The surface this binder covers is built from several helices and the loops between them. It combines a hydrophobic patch of leucines and phenylalanines with polar side chains and exposed backbone. It belongs to a Sel1 repeat family protein from Collimonas, and the sequence here may be one domain of that protein.

Target: MAADGGDGGANFVLGSMYEQGIEVDKDLTKAALWYSKGAELGFFMCQYNLSLLYTSGFGVPQDLVEAYKWAELAANSGPPDATTLRDFLKPRLSEVQRAKAERLVSDWQATHQKRKWQQL

Starting minibinder, 79 residues: MSLEELERRVREVIEEAERRGVPPSLTDVHSAIFPYAADNPLTEEAEEAIREYFEELREHGLDVDAEEFLRALRRIKRQ

A model of the two together, with the target as the first chain:
Amino acid sequence: MAADGGDGGANFVLGSMYEQGIEVDKDLTKAALWYSKGAELGFFMCQYNLSLLYTSGFGVPQDLVEAYKWAELAANSGPPDATTLRDFLKPRLSEVQRAKAERLVSDWQATHQKRKWQQL
Amino acid sequence: MSLEELERRVREVIEEAERRGVPPSLTDVHSAIFPYAADNPLTEEAEEAIREYFEELREHGLDVDAEEFLRALRRIKRQ
């Protein structure tokens, strides 16, 4: 099955395959890249998994600003665990980091507001 | 969340992976553990339990170092 950057479900599947080493050698860096593609398309499972990787620094360097951004976006449509992760992260960001993450969320939403199915 | 509930959540990750015939997912394990870490301090008892969970996860094909995971959790909770 071929995947491209325009299919969040395929991006999630490829990310999961690299994360678990299914039919490919395990590669957390590639898993994060595929999840990032799906996250940009608004697919909450990719957004949530990407936030987890940024939180712990597996496959990508730990980055709580990026973790908070993607957890916040995932919480809009995703499972309660995304809200739990966001709330866990929020007090661990400095005031400057929170402002940056909120700006990144706002920028992402402004770019994607015409893709209503991703907002639902 | 208690340590007993944490164990139940991690066991569910393992059982789901077995049902699907694949290794446990690192992100599913993260998802199982973070709510516990959010509600509780990381005591020596909790850290030892997590090490034991990662030993079992490795037997099922998730080759992630427990100490690397615990260092990440400690780093986050110190912030």

Every structure and every change in binding described here came from computer predictions of the interface, and none was measured.

At the start, the binder's second helix lay across target Glu19, Leu52, Leu85 and Phe88. The loop before it met target Gln20 and Ile22, while the fourth helix ran from target Phe58 to Arg92. Each variant was made from the running best and compared with it.

## Variant 1: Position 23

Pro23→Val came out behind in the prediction. In the loop before the second helix, valine kept proline's backbone hydrogen bond to target Gln20 but added nothing, and distant binder Ile76 lost its backbone hydrogen bond to target Arg92. The loop may have given up proline's rigidity with no return in this setting.

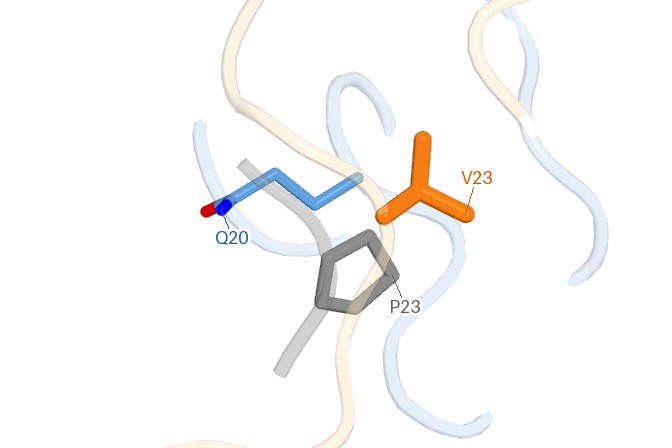
Pro23→Val beside target Gln20, with the old side chain in gray, the new one in orange and the target residue in blue. These views use one predicted model apiece and draw its polar contacts as dashes; the text goes by what most predictions agree on, which may be fewer bonds.

## Variant 2: Position 72

With Ala72→Arg, predicted binding was far weaker. The alanine, on the fourth helix, had rested against target Ser56, whereas the much longer arginine found no steady partner here. Binder Leu26 and Glu68 left target Phe58 as binder Phe54 moved onto it, suggesting a wider disturbance.

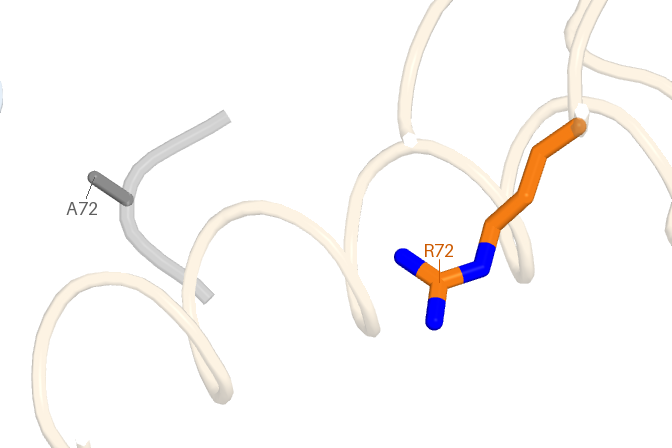
Ala72→Arg, with the old binder laid onto the new pose and no target residue near enough to draw.

## Variant 3: Positions 23 and 72

Pro23→Val + Ala72→Arg was predicted to impair binding severely. The binder could not be placed reliably on the target, so there were no new contacts to interpret. Neither mutation rescued the other.

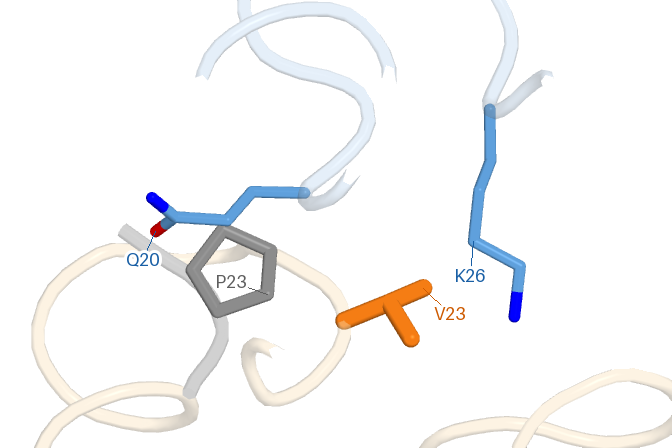
Pro23→Val with target Gln20 and Lys26.

## Variant 4: Positions 25 and 76

Ser25→Asn + Ile76→His made the modelled interface deteriorate sharply. In the loop, asparagine reached target Glu19 as well as Gln20. On the fourth helix, isoleucine had lain against target Thr55 and Phe88, but histidine touched only Arg92. Losing that nonpolar packing was one plausible cost, although the salt bridge from binder Arg9 to target Asp81 also disappeared.

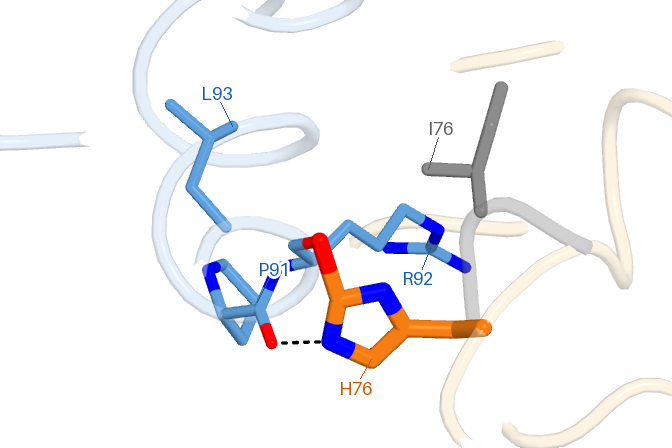
Ile76→His near target Pro91, Arg92 and Leu93, with the old binder laid onto the new pose.

## Variant 5: Positions 68 and 69

Glu68→Asn + Phe69→Trp was expected to give a weaker binder. Both original residues, on the fourth helix, had leaned on target Phe58, and neither replacement held a steady contact. Tryptophan kept the aromatic character, but its larger ring system may not have fitted.

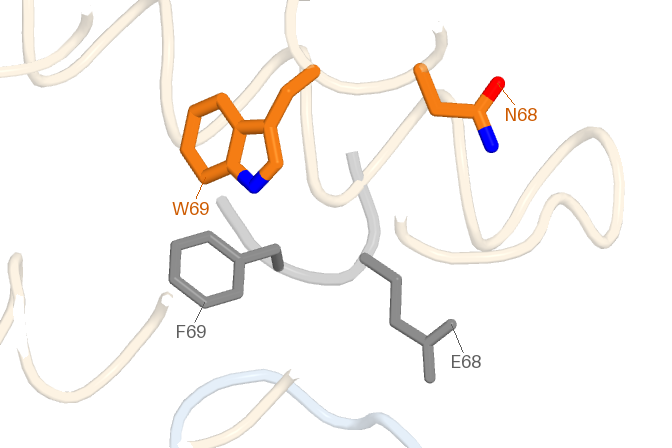
Glu68→Asn + Phe69→Trp, with the old binder laid onto the new pose and no target residue within drawing range.

## Variant 6: Positions 68 and 69 again

Glu68→Tyr + Phe69→Leu also fell behind in the prediction. Again both positions let go of target Phe58. The binder shifted, bringing its Pro35 against target Asp81 and Leu85 and taking its Val22 off target Ile22. Hydrophobicity alone apparently could not replace the original pair, and the starting design remained the running best.

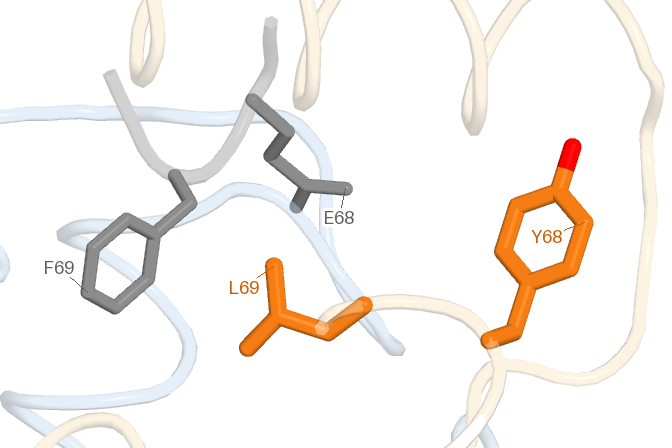
Glu68→Tyr + Phe69→Leu, with the old binder superimposed on the new pose and no target residue close enough to show.

## Variant 7: Positions 23 and 30

With Pro23→Val + His30→Leu, the modelled interface improved, and both mutations entered the running best. On the second helix, leucine kept histidine's contact with target Leu52 and extended to Ser56. Valine now formed a backbone-to-backbone hydrogen bond with target Gln20 and nestled against Gln20 and Lys26.

Leucine is a natural partner for another leucine, and valine has a backbone NH that proline lacks. Since valine alone had been unfavorable, Leu30 probably made the difference, directly or by helping the loop settle.

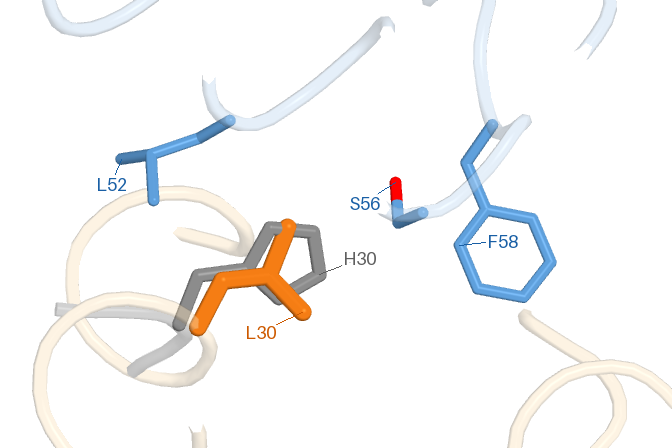
His30→Leu among target Leu52, Ser56 and Phe58.

## Variant 8: Positions 22 and 34

Val22→Lys + Phe34→Arg left predicted binding much weaker, with no dependable pose. The loop valine had touched target Gln20 and Ile22, while the second-helix phenylalanine had covered target Leu52, Thr55, Ser56 and Leu85. Putting charges on these largely nonpolar sites was probably costly, though either mutation could have been responsible.

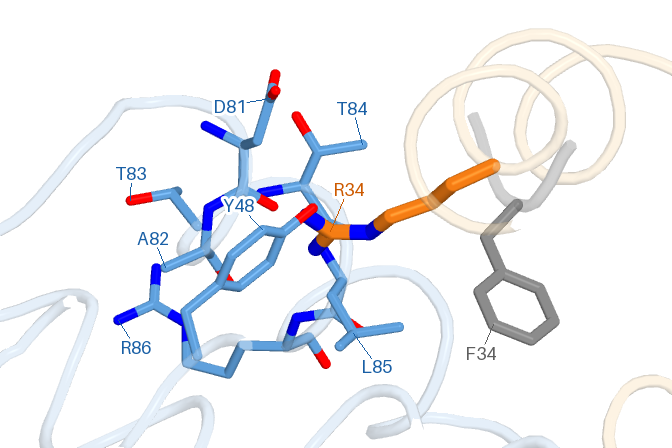
Phe34→Arg laid onto the earlier design's pose, near target Tyr48, Asp81, Thr84 and Leu85.

## Variant 9: Positions 34 and 75

Phe34→Tyr + Arg75→Gln came out ahead in the prediction and became the running best. Tyrosine kept a ring against target Leu52, Thr55 and Leu85, reached Phe88, and hydrogen-bonded to the backbone of target Ser56. On the fourth helix, glutamine gave up arginine's hydrogen bond to target Gln62. Tyrosine's combination of ring and hydroxyl seems the likelier benefit, but it was never tested alone.

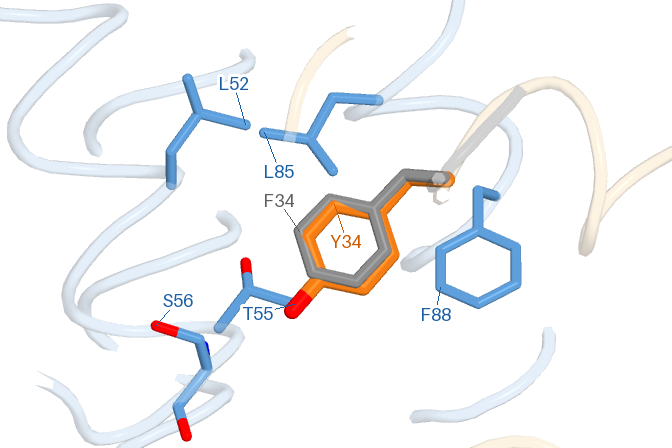
Phe34→Tyr with target Leu52, Thr55, Ser56, Leu85 and Phe88.

## Variant 10: Positions 25 and 72

After Ser25→Thr + Ala72→Asn, predicted binding was essentially unchanged, and neither mutation was kept. Threonine moved the loop's hydrogen bond from target Glu19 to Gln20. Where alanine had only grazed the target, asparagine bonded to the Ser56 backbone and touched Gln62. Binder Val23 lost a backbone hydrogen bond to target Gln20, so gains and losses may have cancelled.

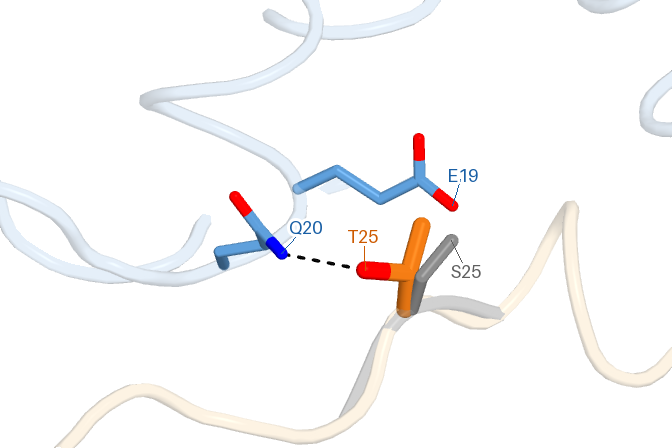
Ser25→Thr beside target Glu19 and Gln20.

## Variant 11: Positions 34 and 65

Tyr34→Glu + Asp65→Ser was expected to bind far more weakly, and no trustworthy pose emerged. Binder Asp65, in a loop, had merely brushed target Phe58. Suspicion therefore falls on glutamate, which removed the ring and offered a negative charge to target Leu52, Leu85 and Phe88.

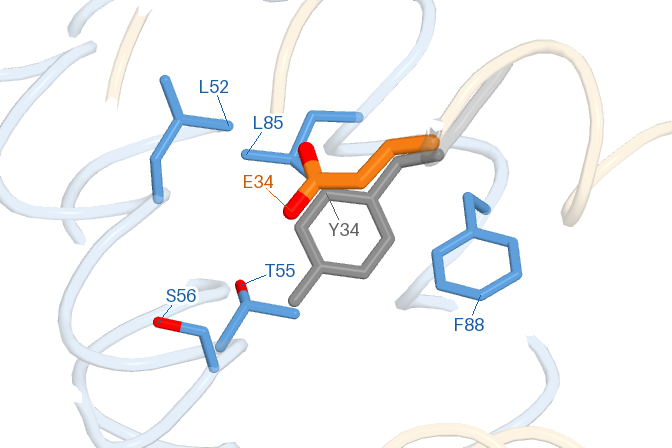
Tyr34→Glu laid onto the earlier design's pose, with target Leu52, Thr55, Ser56, Leu85 and Phe88.

## Variant 12: Positions 27 and 76

Thr27→Gly + Ile76→Ala came out far behind in the prediction, with the binder's placement uncertain. Threonine had hydrogen-bonded to target Glu19 while fitting against Asn49, Leu52 and Leu53. Isoleucine had spanned target Leu64, Phe88 and Arg92. Trimming both probably removed anchors from the second and fourth helices, and glycine may also have loosened its helix.

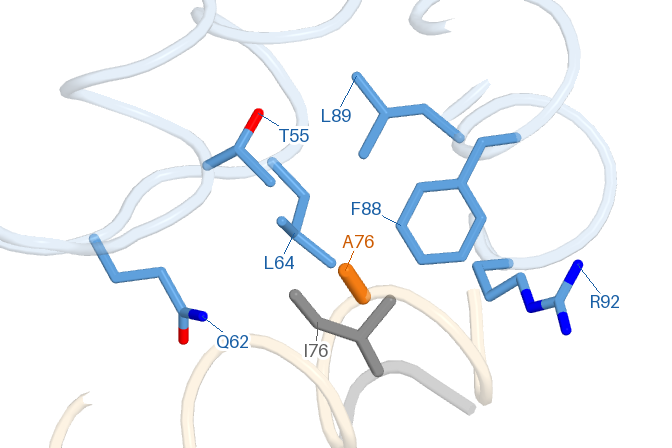
Ile76→Ala laid onto the earlier design's pose, near target Leu64, Phe88 and Arg92.

## Variant 13: Positions 23 and 79

Val23→His + Gln79→Tyr was predicted to impair binding. Histidine preserved the backbone hydrogen bonds to target Gln20 but lost valine's contact with target Lys26. At the binder's C-terminus, tyrosine scarcely reached target Arg92, where glutamine had rested. Binder Tyr34 also lost its bond to the target Ser56 backbone, leaving several possible causes.

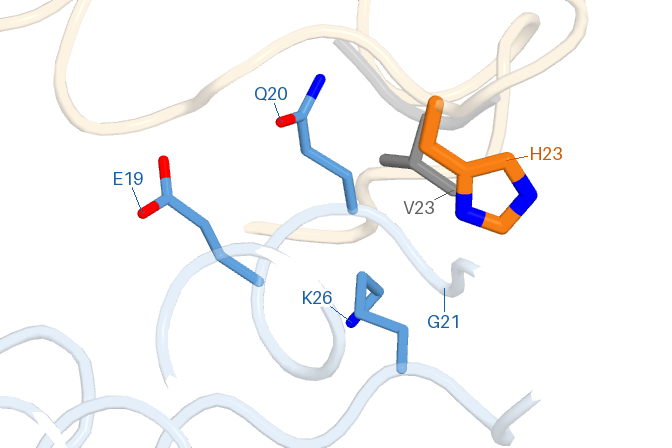
Val23→His with target Glu19, Gln20, Gly21 and Lys26.

## Variant 14: Positions 30 and 79

With Leu30→Lys + Gln79→Asn, the modelled interface deteriorated greatly, and no pose was convincing. Lysine brought a charge to where leucine had met target Leu52 and Ser56. That seems more disruptive than shortening the terminal side chain beside target Arg92, although the effects were not separated.

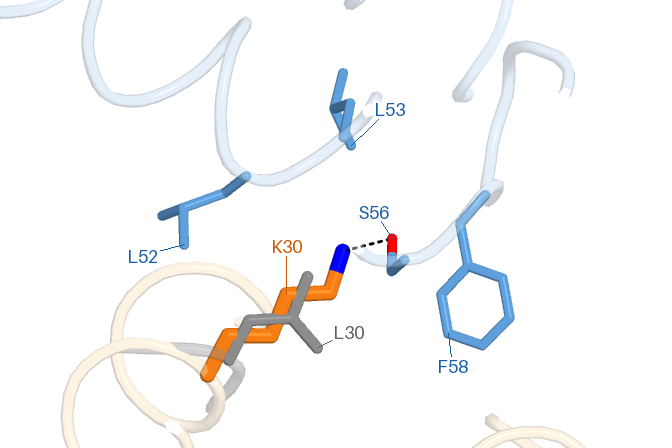
Leu30→Lys with target Leu52, Leu53, Ser56 and Phe58.

## Variant 15: Position 79

Gln79→Tyr alone weakened predicted binding. Glutamine's packing against target Arg92 again dwindled to a glancing touch, although binder Leu30 gained contact with target Phe58. The flexible amide may follow that arginine better than a rigid ring does, which could also account for part of the loss in variant 13.

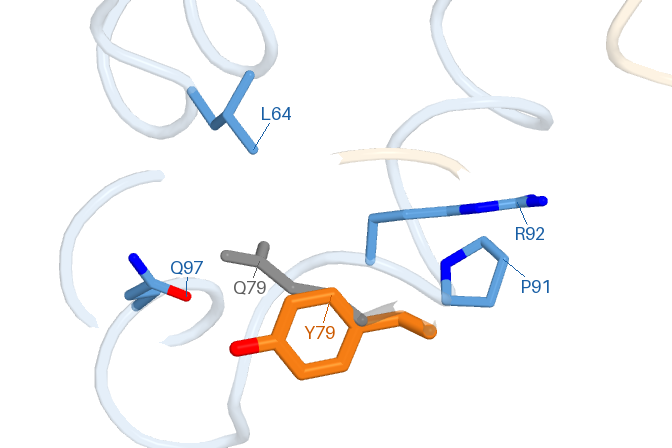
Gln79→Tyr near target Leu64, Pro91, Arg92 and Gln97.

## Variant 16: Position 72 again

Ala72→Arg was predicted to improve binding and joined the running best. Alanine had hardly reached target Ser56 and Gln62. Arginine hydrogen-bonded to the backbone of target Ser56 and Gly57 and lay along Gly57 and Gln62, a good use of a long side chain that can donate to exposed carbonyls.

The same mutation had come out far behind in variant 2. The intervening changes at binder positions 23, 30, 34 and 75 had altered its setting. Perhaps removing nearby Arg75 freed room beside target Gln62 and relieved charge repulsion, but no variant isolated that explanation.

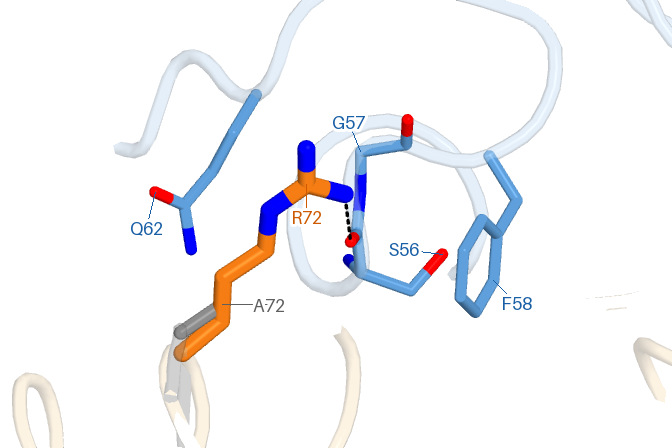
Ala72→Arg with target Ser56, Gly57, Phe58 and Gln62.

## Variant 17: Positions 31 and 34

Ser31→Phe + Tyr34→Leu was expected to make a much weaker binder and was not kept. On the second helix, phenylalanine traded serine's hydrogen bond to target Tyr48 for packing against Tyr48, Asp81 and Thr84. Leucine retained only target Phe88 from tyrosine's broad footprint and lost the bond to the target Ser56 backbone. The new bulk apparently could not make up for these losses.

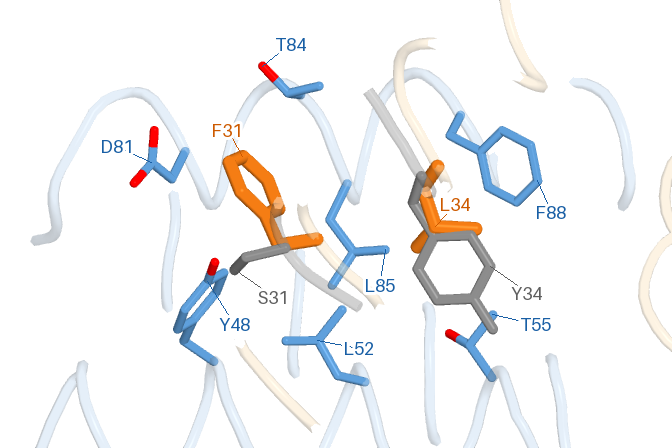
Ser31→Phe + Tyr34→Leu with target Tyr48, Leu52, Asp81, Thr84 and Phe88.

## The resulting design

The overall best was variant 16, carrying Pro23→Val + His30→Leu + Phe34→Tyr + Ala72→Arg + Arg75→Gln. Its predicted binding was far stronger than the starting design's, and its interface was modelled with confidence.

Final sequence: MSLEELERRVREVIEEAERRGVVPSLTDVLSAIYPYAADNPLTEEAEEAIREYFEELREHGLDVDAEEFLRRLRQIKRQ

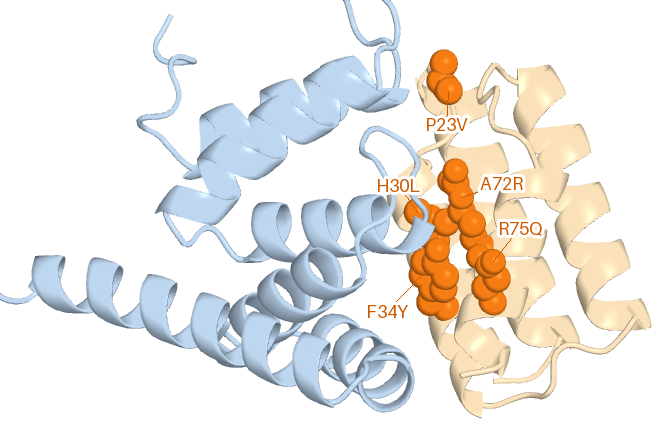
The whole final complex, with the target in pale blue, the binder in pale orange and the side chains that differ from the start as orange spheres.

## What this target wants

The predictions favor a second helix that covers the target's hydrophobic patch while meeting nearby polar groups. That means leucine at binder position 30 against target Leu52, and an aromatic ring at 34, with tyrosine also able to bond to the target Ser56 backbone. Small hydroxyl side chains at binder positions 27 and 31 pair with target Glu19 and Tyr48.

Around that center, they favor binder Val23 against target Gln20 and Lys26 when Leu30 is present, binder Phe69 on target Phe58, binder Ile76 on target Leu64 and Phe88, and binder Gln79 beside target Arg92. Arginine at binder position 72 suits the target's Ser56 and Gly57 backbone, but it was favored only alongside the other retained mutations.

They argue against tyrosine at binder position 79 and, less certainly because the mutations came in pairs, against charges at 22, 30 or 34, trimming 27 and 76, and replacing 68 and 69 together.